The starting design was an antibody Fv set against a largely helical face of a monooxygenase from Actinomycetes. The structures and effects described here are predictions from a structural model, plausible but never measured.

Target sequence: MSADQPGPASGGPATFVNSFTLRTSPEEFEDVFAHTARFMERQPGFLGYTLVRHLEKPHSYVNIARWSDVAAFRAAVGQTDFRPHAEALRAISTSSSNLYLERHSAIGEAR

Starting design: VH: QVQLVQSGAEVKKPGASVKVSCKAFGYSLTDILIHWVRQAPGQGLEWVGWIKFNDGDTNYAQKFQGRVTMTRDTSISTAYMELSRLRSDDTAVYYCARSLTIINLMSIWGQGTMVTVSS VL: DIQMTQSPSSVSASVGDRVTIACRASESIGDKLNWYQQRPGKAPQLLIYAADLLRSGVPSRFSGSGSGTDFTLTINSLQPEDFATYYCQQVKSSPFTFGGGTKLEIK

Predicted starting complex, target first:
Amino acid sequence: MSADQPGPASGGPATFVNSFTLRTSPEEFEDVFAHTARFMERQPGFLGYTLVRHLEKPHSYVNIARWSDVAAFRAAVGQTDFRPHAEALRAISTSSSNLYLERHSAIGEAR
Amino acid sequence: QVQLVQSGAEVKKPGASVKVSCKAFGYSLTDILIHWVRQAPGQGLEWVGWIKFNDGDTNYAQKFQGRVTMTRDTSISTAYMELSRLRSDDTAVYYCARSLTIINLMSIWGQGTMVTVSS
Amino acid sequence: DIQMTQSPSSVSASVGDRVTIACRASESIGDKLNWYQQRPGKAPQLLIYAADLLRSGVPSRFSGSGSGTDFTLTINSLQPEDFATYYCQQVKSSPFTFGGGTKLEIK
Repeated sequence: MSADQPGPASGGPATFVNSFTLRTSPEEFEDVFAHTARFMERQPGFLGYTLVRHLEKPHSYVNIARWSDVAAFRAAVGQTDFRPHAEALRAISTSSSNLYLERHSAIGEAR
Repeated sequence: QVQLVQSGAEVKKPGASVKVSCKAFGYSLTDILIHWVRQAPGQGLEWVGWIKFNDGDTNYAQKFQGRVTMTRDTSISTAYMELSRLRSDDTAVYYCARSLTIINLMSIWGQGTMVTVSS
Repeated sequence: DIQMTQSPSSVSASVGDRVTIACRASESIGDKLNWYQQRPGKAPQLLIYAADLLRSGVPSRFSGSGSGTDFTLTINSLQPEDFATYYCQQVKSSPFTFGGGTKLEIK
């Protein structure tokens, strides 16, 4: 009887990209976001994030977060304790998110 | 940006009531709490209670239960605190502050309203 | 009600000094602790929330630490504009009580 082995297509680092349009001030949004980030920073598989604001549109933000794999991300957002964070962000913004597999990356050597 | 603007100073006699208003500017959200905090001259901060803007639900500190009533008018983005049967030790600056209903970030405060109770 | 005890009630320090202010809760509040600065004649301003998260726009010389019952606000490299009264507040359960305050005087 063949035991089914998972295909090699699972795993590998995942990048979560979430674009926000604010219904509140940038300052309030950044505070609510930092509270959510505190939760995420403690989750297994969280690798880091960068929150960016559009150069010319102060109410347009993007979060770029890295996770060890898709399963780690899904486990984190599936926790009951995440729900208040999602609700808070939804109260003050609209968003569009996507999950990506990391293909290539590099770190610049010059300052 | 987002700010809270309160009604002007009040002078009242013992036994009277006072109603302080707190108007929100910048954007209109109903999924917020408006807290009321007071400060007697030379004293610390004392939490009075909150009102939930979307349904008018309230929560008062036990000390004020029976004397305080908080209301709101969502059409003009305004919360109110009424304190009845005033006495001299109710003399204080009354602040409003807002937070989201699901997190306790009281990051936006009104300028305060001085209420003086004197005979 | 959860009682919040702040110490010291006042402190005098010079520009450039490091100052610490303590806050103790009568029962565990987790990280549900805010810090405020109140300049004379002004409304309180939130500095720190969730015990150690700096409010957007607050200078990095301010920091918070602690969890459970014991919390600390630290100001590094004290500046003249830091003259104010500082309050802690628990936000775990109603009534959301404040500490008694710490007046910071700049020499």

Residues are numbered sequentially along each chain, not by an antibody scheme. In CDR-H3, heavy-chain L100, I103 and L105 covered a hydrophobic patch formed by target V32, A88 and I92, while heavy-chain R98 made a salt bridge with target E28. Heavy-chain Y27 rested on the target loop at R23 and T24. Light-chain Y49, R55 and S56 gathered around target D31, and light-chain D31 and D52 both paired with target R38.

## Step 1: Light-chain S56D

With light-chain S56D, predicted affinity fell sharply. The serine, in CDR-L2, had lain against target E27 and hydrogen-bonded through its backbone to target D31. The variant could not be placed reliably, but a carboxylate so near two acidic residues was probably repelled. The starting design remained the template.

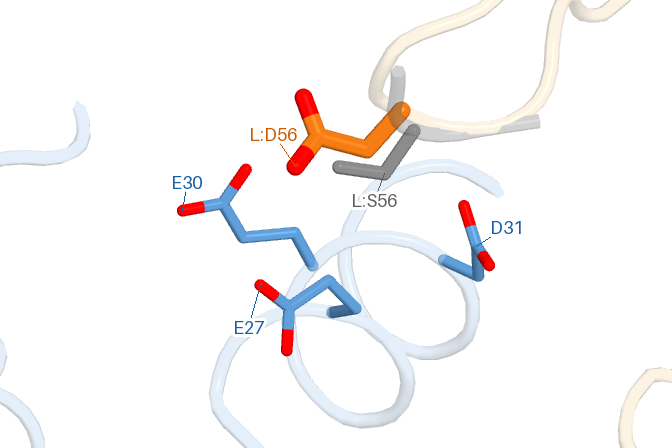
Light-chain S56D overlaid on the earlier pose near target E27, E30 and D31, with the old side chain gray, the new one orange and target residues blue. These views use one predicted model apiece and draw its polar contacts as dashes; some don't hold up in repeat predictions, and the text doesn't count them.

## Step 2: Heavy-chain I102Y

Heavy-chain I102Y made the design a better predicted binder than the template. Like the isoleucine, this CDR-H3 tyrosine lay against target P84 and E87, and heavy-chain D31 gained a contact with target A91. An aromatic ring with a polar tip may suit a surface of proline and glutamate better than a purely aliphatic group. This variant became the template.

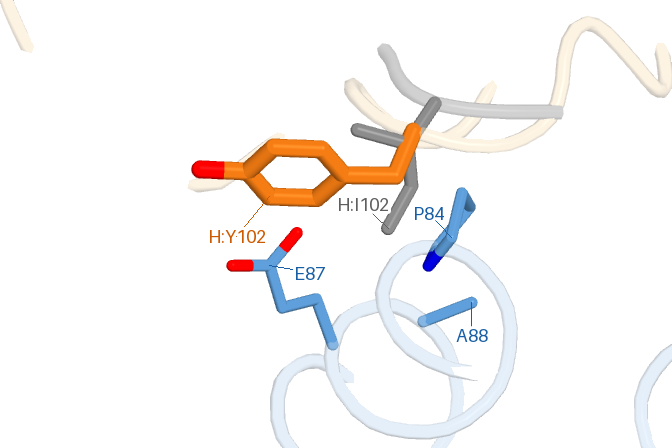
Heavy-chain I102Y beside target P84, E87 and A88.

## Step 3: Heavy-chain Y102D

The model suggested that heavy-chain Y102D left affinity lower than before. The ring's packing against target P84 and E87 gave way to a negative charge near E87. Lost surface and repulsion probably both contributed, and the tyrosine stayed.

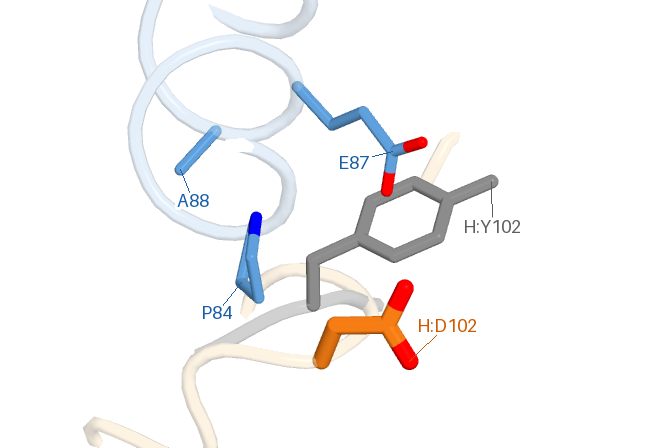
Heavy-chain Y102D beside target P84, E87 and A88.

## Step 4: Mutations in CDR-H3 and CDR-L2

Swapping in heavy-chain L100Y + L105G and light-chain L53H + R55G gave a much weaker predicted binder. In the template, heavy-chain L100 touched target A88 and I92, heavy-chain L105 touched target V32, and light-chain L53 lay on target H35 and R38. Light-chain R55 by now only grazed target D31.

No dependable pose emerged for the variant. Replacing three packed leucines at once plausibly spoiled the fit, though no single mutation could be blamed. None was kept.

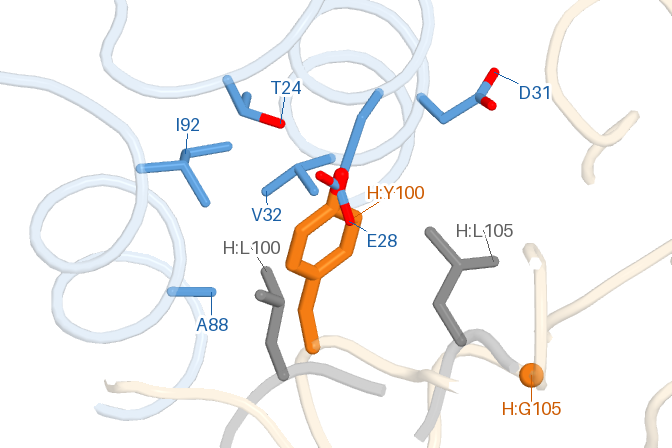
Heavy-chain L100Y + L105G overlaid on the earlier pose, with target T24, E28, D31, V32, A88 and I92.

## Step 5: Heavy-chain R98I

With heavy-chain R98I, the modelled Fv appeared to bind far less tightly. The arginine at the base of CDR-H3 had paired with target E28, whereas isoleucine found no lasting partner. Heavy-chain Y27 also lost its packing on target R23, T24 and S25, suggesting that the salt bridge helped seat that side of the Fv. Light-chain L53 gained a contact with target A34, but the template kept its arginine.

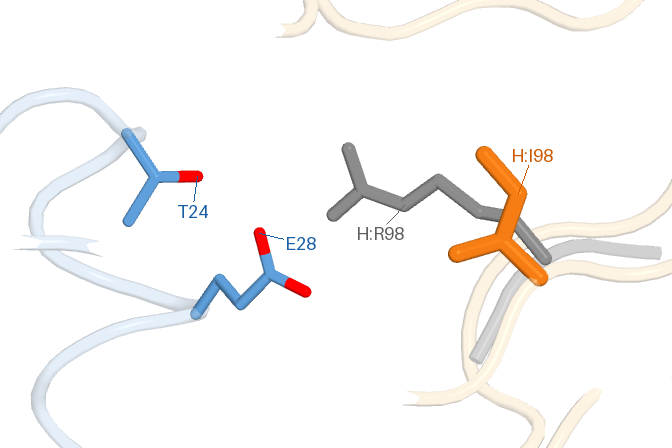
Heavy-chain R98I near target T24 and E28.

## Step 6: Heavy-chain 103, 105 and 107, light-chain 55

With heavy-chain I103L + L105M + S107N and light-chain R55K, computed affinity rose. On the heavy chain, residue 103 shifted from target H35 and A88 to V32 and H35, and residue 105 moved from target V32 to D31. N107 hydrogen-bonded to target E28, which the shorter serine had hardly reached. Light-chain residue 55 still only brushed target D31.

Contacts were lost between heavy-chain D31 and target A91, heavy-chain L100 and target A88, and light-chain Y49 and target H35. The new hydrogen bond was an attractive explanation for the gain, but it was not tested alone. All four mutations entered the template.

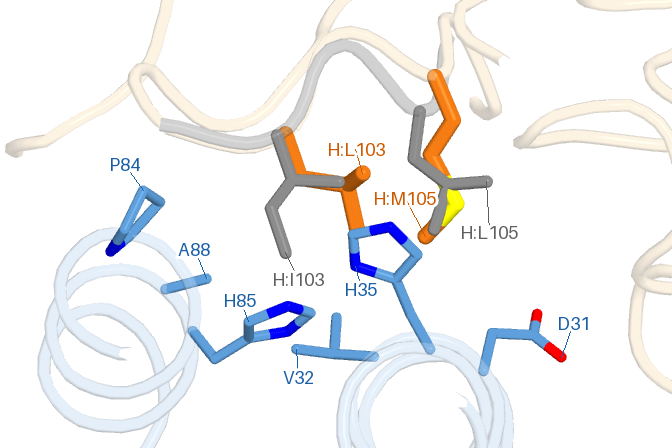
Heavy-chain I103L + L105M among target D31, V32, H35, P84, H85 and A88.

## Step 7: Three histidines and an aspartate

As a binder, the variant with heavy-chain Y27H + Y102H + N107H and light-chain L53D was predicted to be far inferior to the template. Heavy-chain Y27 had covered target R23, T24, S25 and H59 and hydrogen-bonded to H59, while the smaller histidine only skimmed R23 and T24.

The other replacements found partners: heavy-chain H102 and H107 hydrogen-bonded to target E87 and E28, respectively. Light-chain D53 formed a salt bridge with target R38, although light-chain D31 lost its own. The weakened loop contact may have mattered most, but it was not isolated. The template was unchanged.

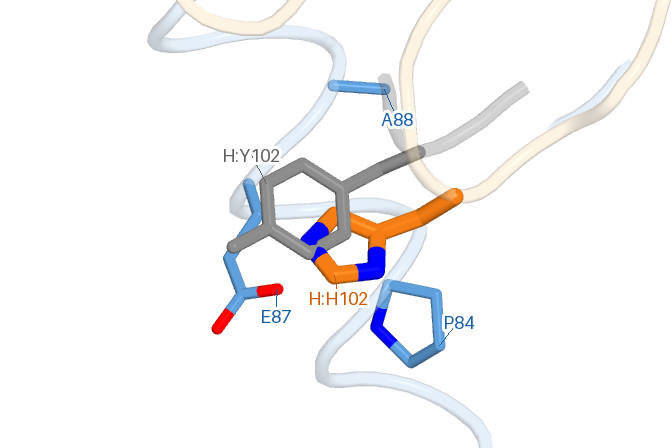
Heavy-chain Y102H beside target P84, E87 and A88.

## Step 8: Heavy-chain D31A

According to the model, heavy-chain D31A left affinity lower. Aspartate and alanine alike scarcely reached target A91 from this CDR-H1 position, so direct contacts did not explain the result. Nearby, heavy-chain L29 lost contact with target R23, hinting at an effect on the loop. The aspartate was retained.

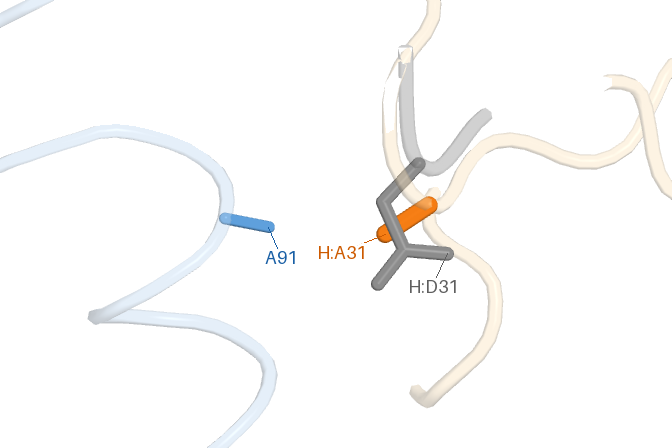
Heavy-chain D31A near target A91.

## Step 9: Heavy-chain R98Y

With heavy-chain R98Y swapped in, the design ended up a much weaker binder in the model. Tyrosine packed against target E28 and hydrogen-bonded to it, but the salt bridge was gone, as was the bond from heavy-chain N107 to E28. New contacts elsewhere, including a salt bridge from light-chain D31 to target R42, did not compensate. Together with R98I, this suggested that the positive charge mattered, and arginine stayed.

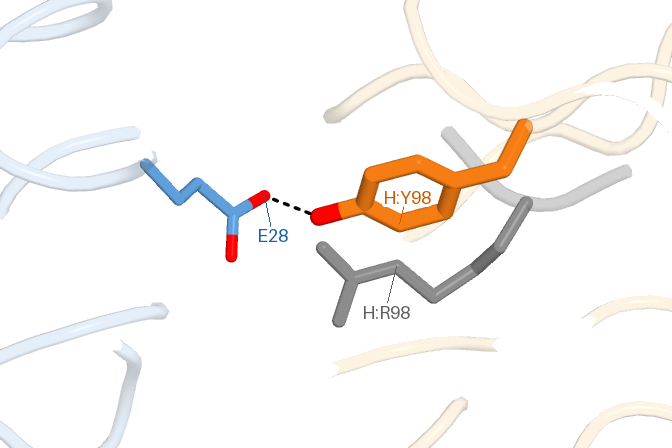
Heavy-chain R98Y beside target E28.

## Step 10: Mutations in CDR-H2 and CDR-L1

With heavy-chain K52R + F53E + N54D and light-chain I29V, the modelled Fv appeared to bind about as tightly as the template. None of these positions engaged the target consistently before or after, which probably explained the tolerance. Heavy-chain D31 regained target A91 but also approached the like charge of target E87. The mutations were not carried forward.

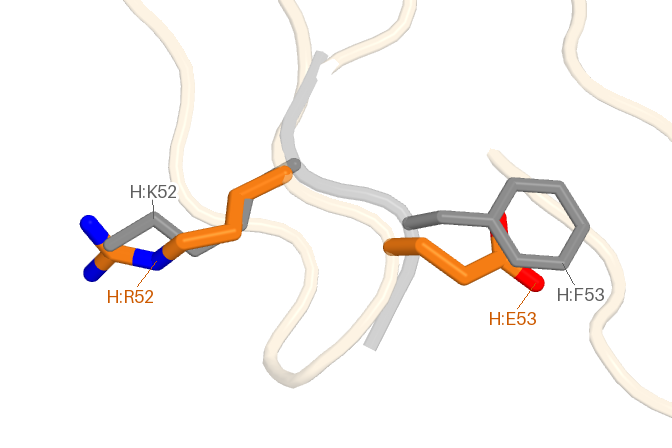
Heavy-chain K52R + F53E, with no target residue near enough to draw.

## Step 11: Heavy-chain 32, 102 and 103, light-chain 55

With heavy-chain I32L + Y102I + L103I and light-chain K55R, predicted affinity dropped steeply. Three of these restored starting residues. Heavy-chain Y102, then lying on target E87 and A88, became an isoleucine touching only P84, and heavy-chain residue 103 traded target V32 for A88.

Heavy-chain residue 32 made no lasting contact and light-chain residue 55 remained marginal. The CDR-H3 pair was therefore the likelier cause, though this was unproven. The template stood.

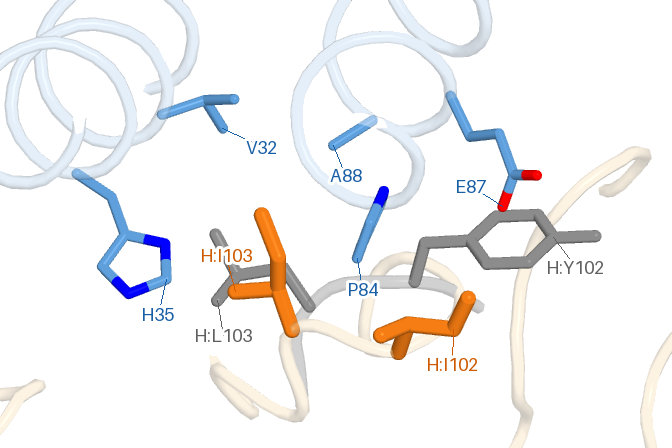
Heavy-chain Y102I + L103I with target V32, H35, P84, E87 and A88.

## Step 12: Light-chain L53Y

Light-chain L53Y was predicted to make the Fv a far poorer binder than the template. The CDR-L2 leucine had fitted against target H35 and R38, whereas tyrosine contacted A34 and R38, and light-chain Y49 picked up target H35. The larger ring may have fitted this stretch of helix badly, although the contacts hardly explained so large a loss. Leucine was kept.

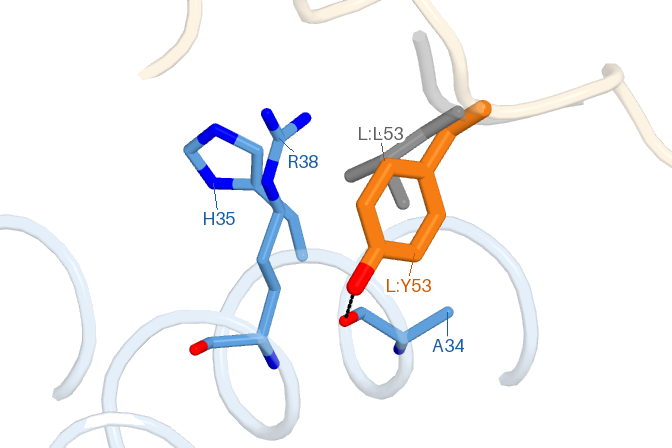
Light-chain L53Y against target A34, H35 and R38.

## Step 13: Heavy-chain L100K

The model indicated that heavy-chain L100K left affinity much lower. Leucine had packed against target I92, while lysine lay against target E28 without forming a salt bridge. Heavy-chain N107 lost its bond to E28, and heavy-chain Y102 lost its packing on target E87.

Light-chain K55 gained salt bridges with target E27 and D31, but these apparently could not offset a charge placed beside the hydrophobic patch. The mutation was dropped.

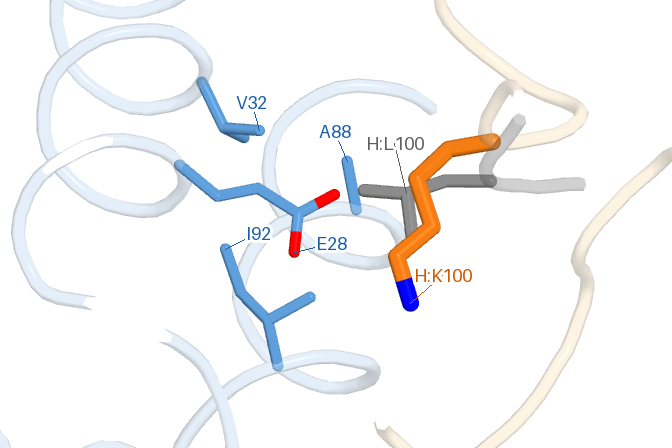
Heavy-chain L100K among target E28, V32, A88 and I92.

## Step 14: Heavy-chain 102, 103 and 107, light-chain 55

Swapping in heavy-chain Y102I + L103I + N107S and light-chain K55R produced a much weaker predicted binder. This amounted to the starting design with heavy-chain L105M alone. Heavy-chain I103 kept the leucine's contacts with target V32 and H35, but I102 exchanged target E87 for P84, and S107 lacked the hydrogen bond to target E28. Methionine by itself evidently did not sustain the earlier gains, and the template was retained.

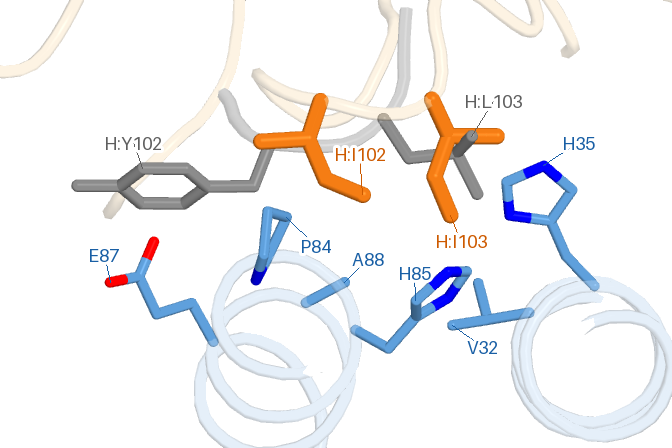
Heavy-chain Y102I + L103I with target V32, H35, P84, H85, E87 and A88.

## Step 15: Heavy-chain S28I

With heavy-chain S28I, the modelled Fv appeared to bind more tightly. Neither residue at this CDR-H1 position held a contact with the target, so the effect was presumably indirect. Light-chain S56 gained a hydrogen bond to target D31, and heavy-chain D31 settled against target A91, near the like charge of E87. That heavy-chain shift had brought no gain in step 10, so it was unlikely to be the whole explanation. The mutation was kept.

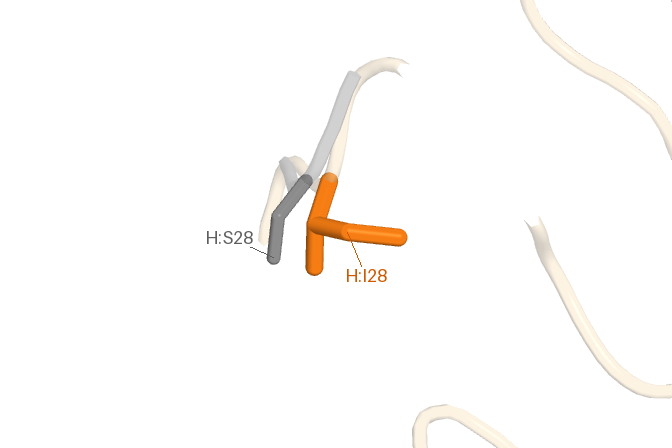
Heavy-chain S28I, with no target residue near enough to draw.

## The resulting design and what the target favored

The best design carried heavy-chain S28I + I102Y + I103L + L105M + S107N and light-chain R55K. It was predicted to bind far better than the start, with a confidently modelled interface.

Final design: VH: QVQLVQSGAEVKKPGASVKVSCKAFGYILTDILIHWVRQAPGQGLEWVGWIKFNDGDTNYAQKFQGRVTMTRDTSISTAYMELSRLRSDDTAVYYCARSLTYLNMMNIWGQGTMVTVSS VL: DIQMTQSPSSVSASVGDRVTIACRASESIGDKLNWYQQRPGKAPQLLIYAADLLKSGVPSRFSGSGSGTDFTLTINSLQPEDFATYYCQQVKSSPFTFGGGTKLEIK

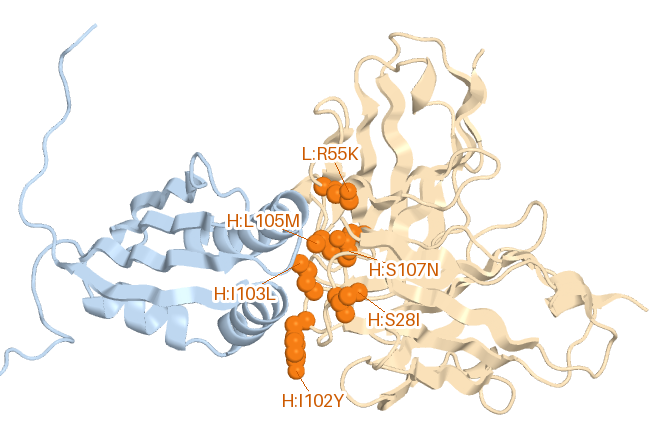
The whole final complex, with the target pale blue, the binder pale orange and side chains that differ from the start as orange spheres.

The predictions favored a hydrophobic centre flanked by matched charges. On the heavy chain, that meant arginine at 98 for target E28, leucine at 100 for target I92, and tyrosine at 102 across target P84 and E87. Heavy-chain L103 and M105 along the target helix, with N107 bonding to target E28, were favored as part of a group. In CDR-H1, the preferred design had Y27 over the target loop, isoleucine at 28 and aspartate at 31.

On the light chain, the predictions favored leucine at 53 against target H35 and R38, and a small, neutral serine at 56 beside target E27 and D31. Light-chain Y49 on target D31, and light-chain D31 and D52 around target R38, also carried the interface but were never varied.

The predictions argued against acidic residues at light-chain 56 or heavy-chain 102, neutral replacements for heavy-chain R98, lysine at heavy-chain 100 and a bulky ring at light-chain 53. New polar contacts were repeatedly not enough when established packing or a salt bridge was given up.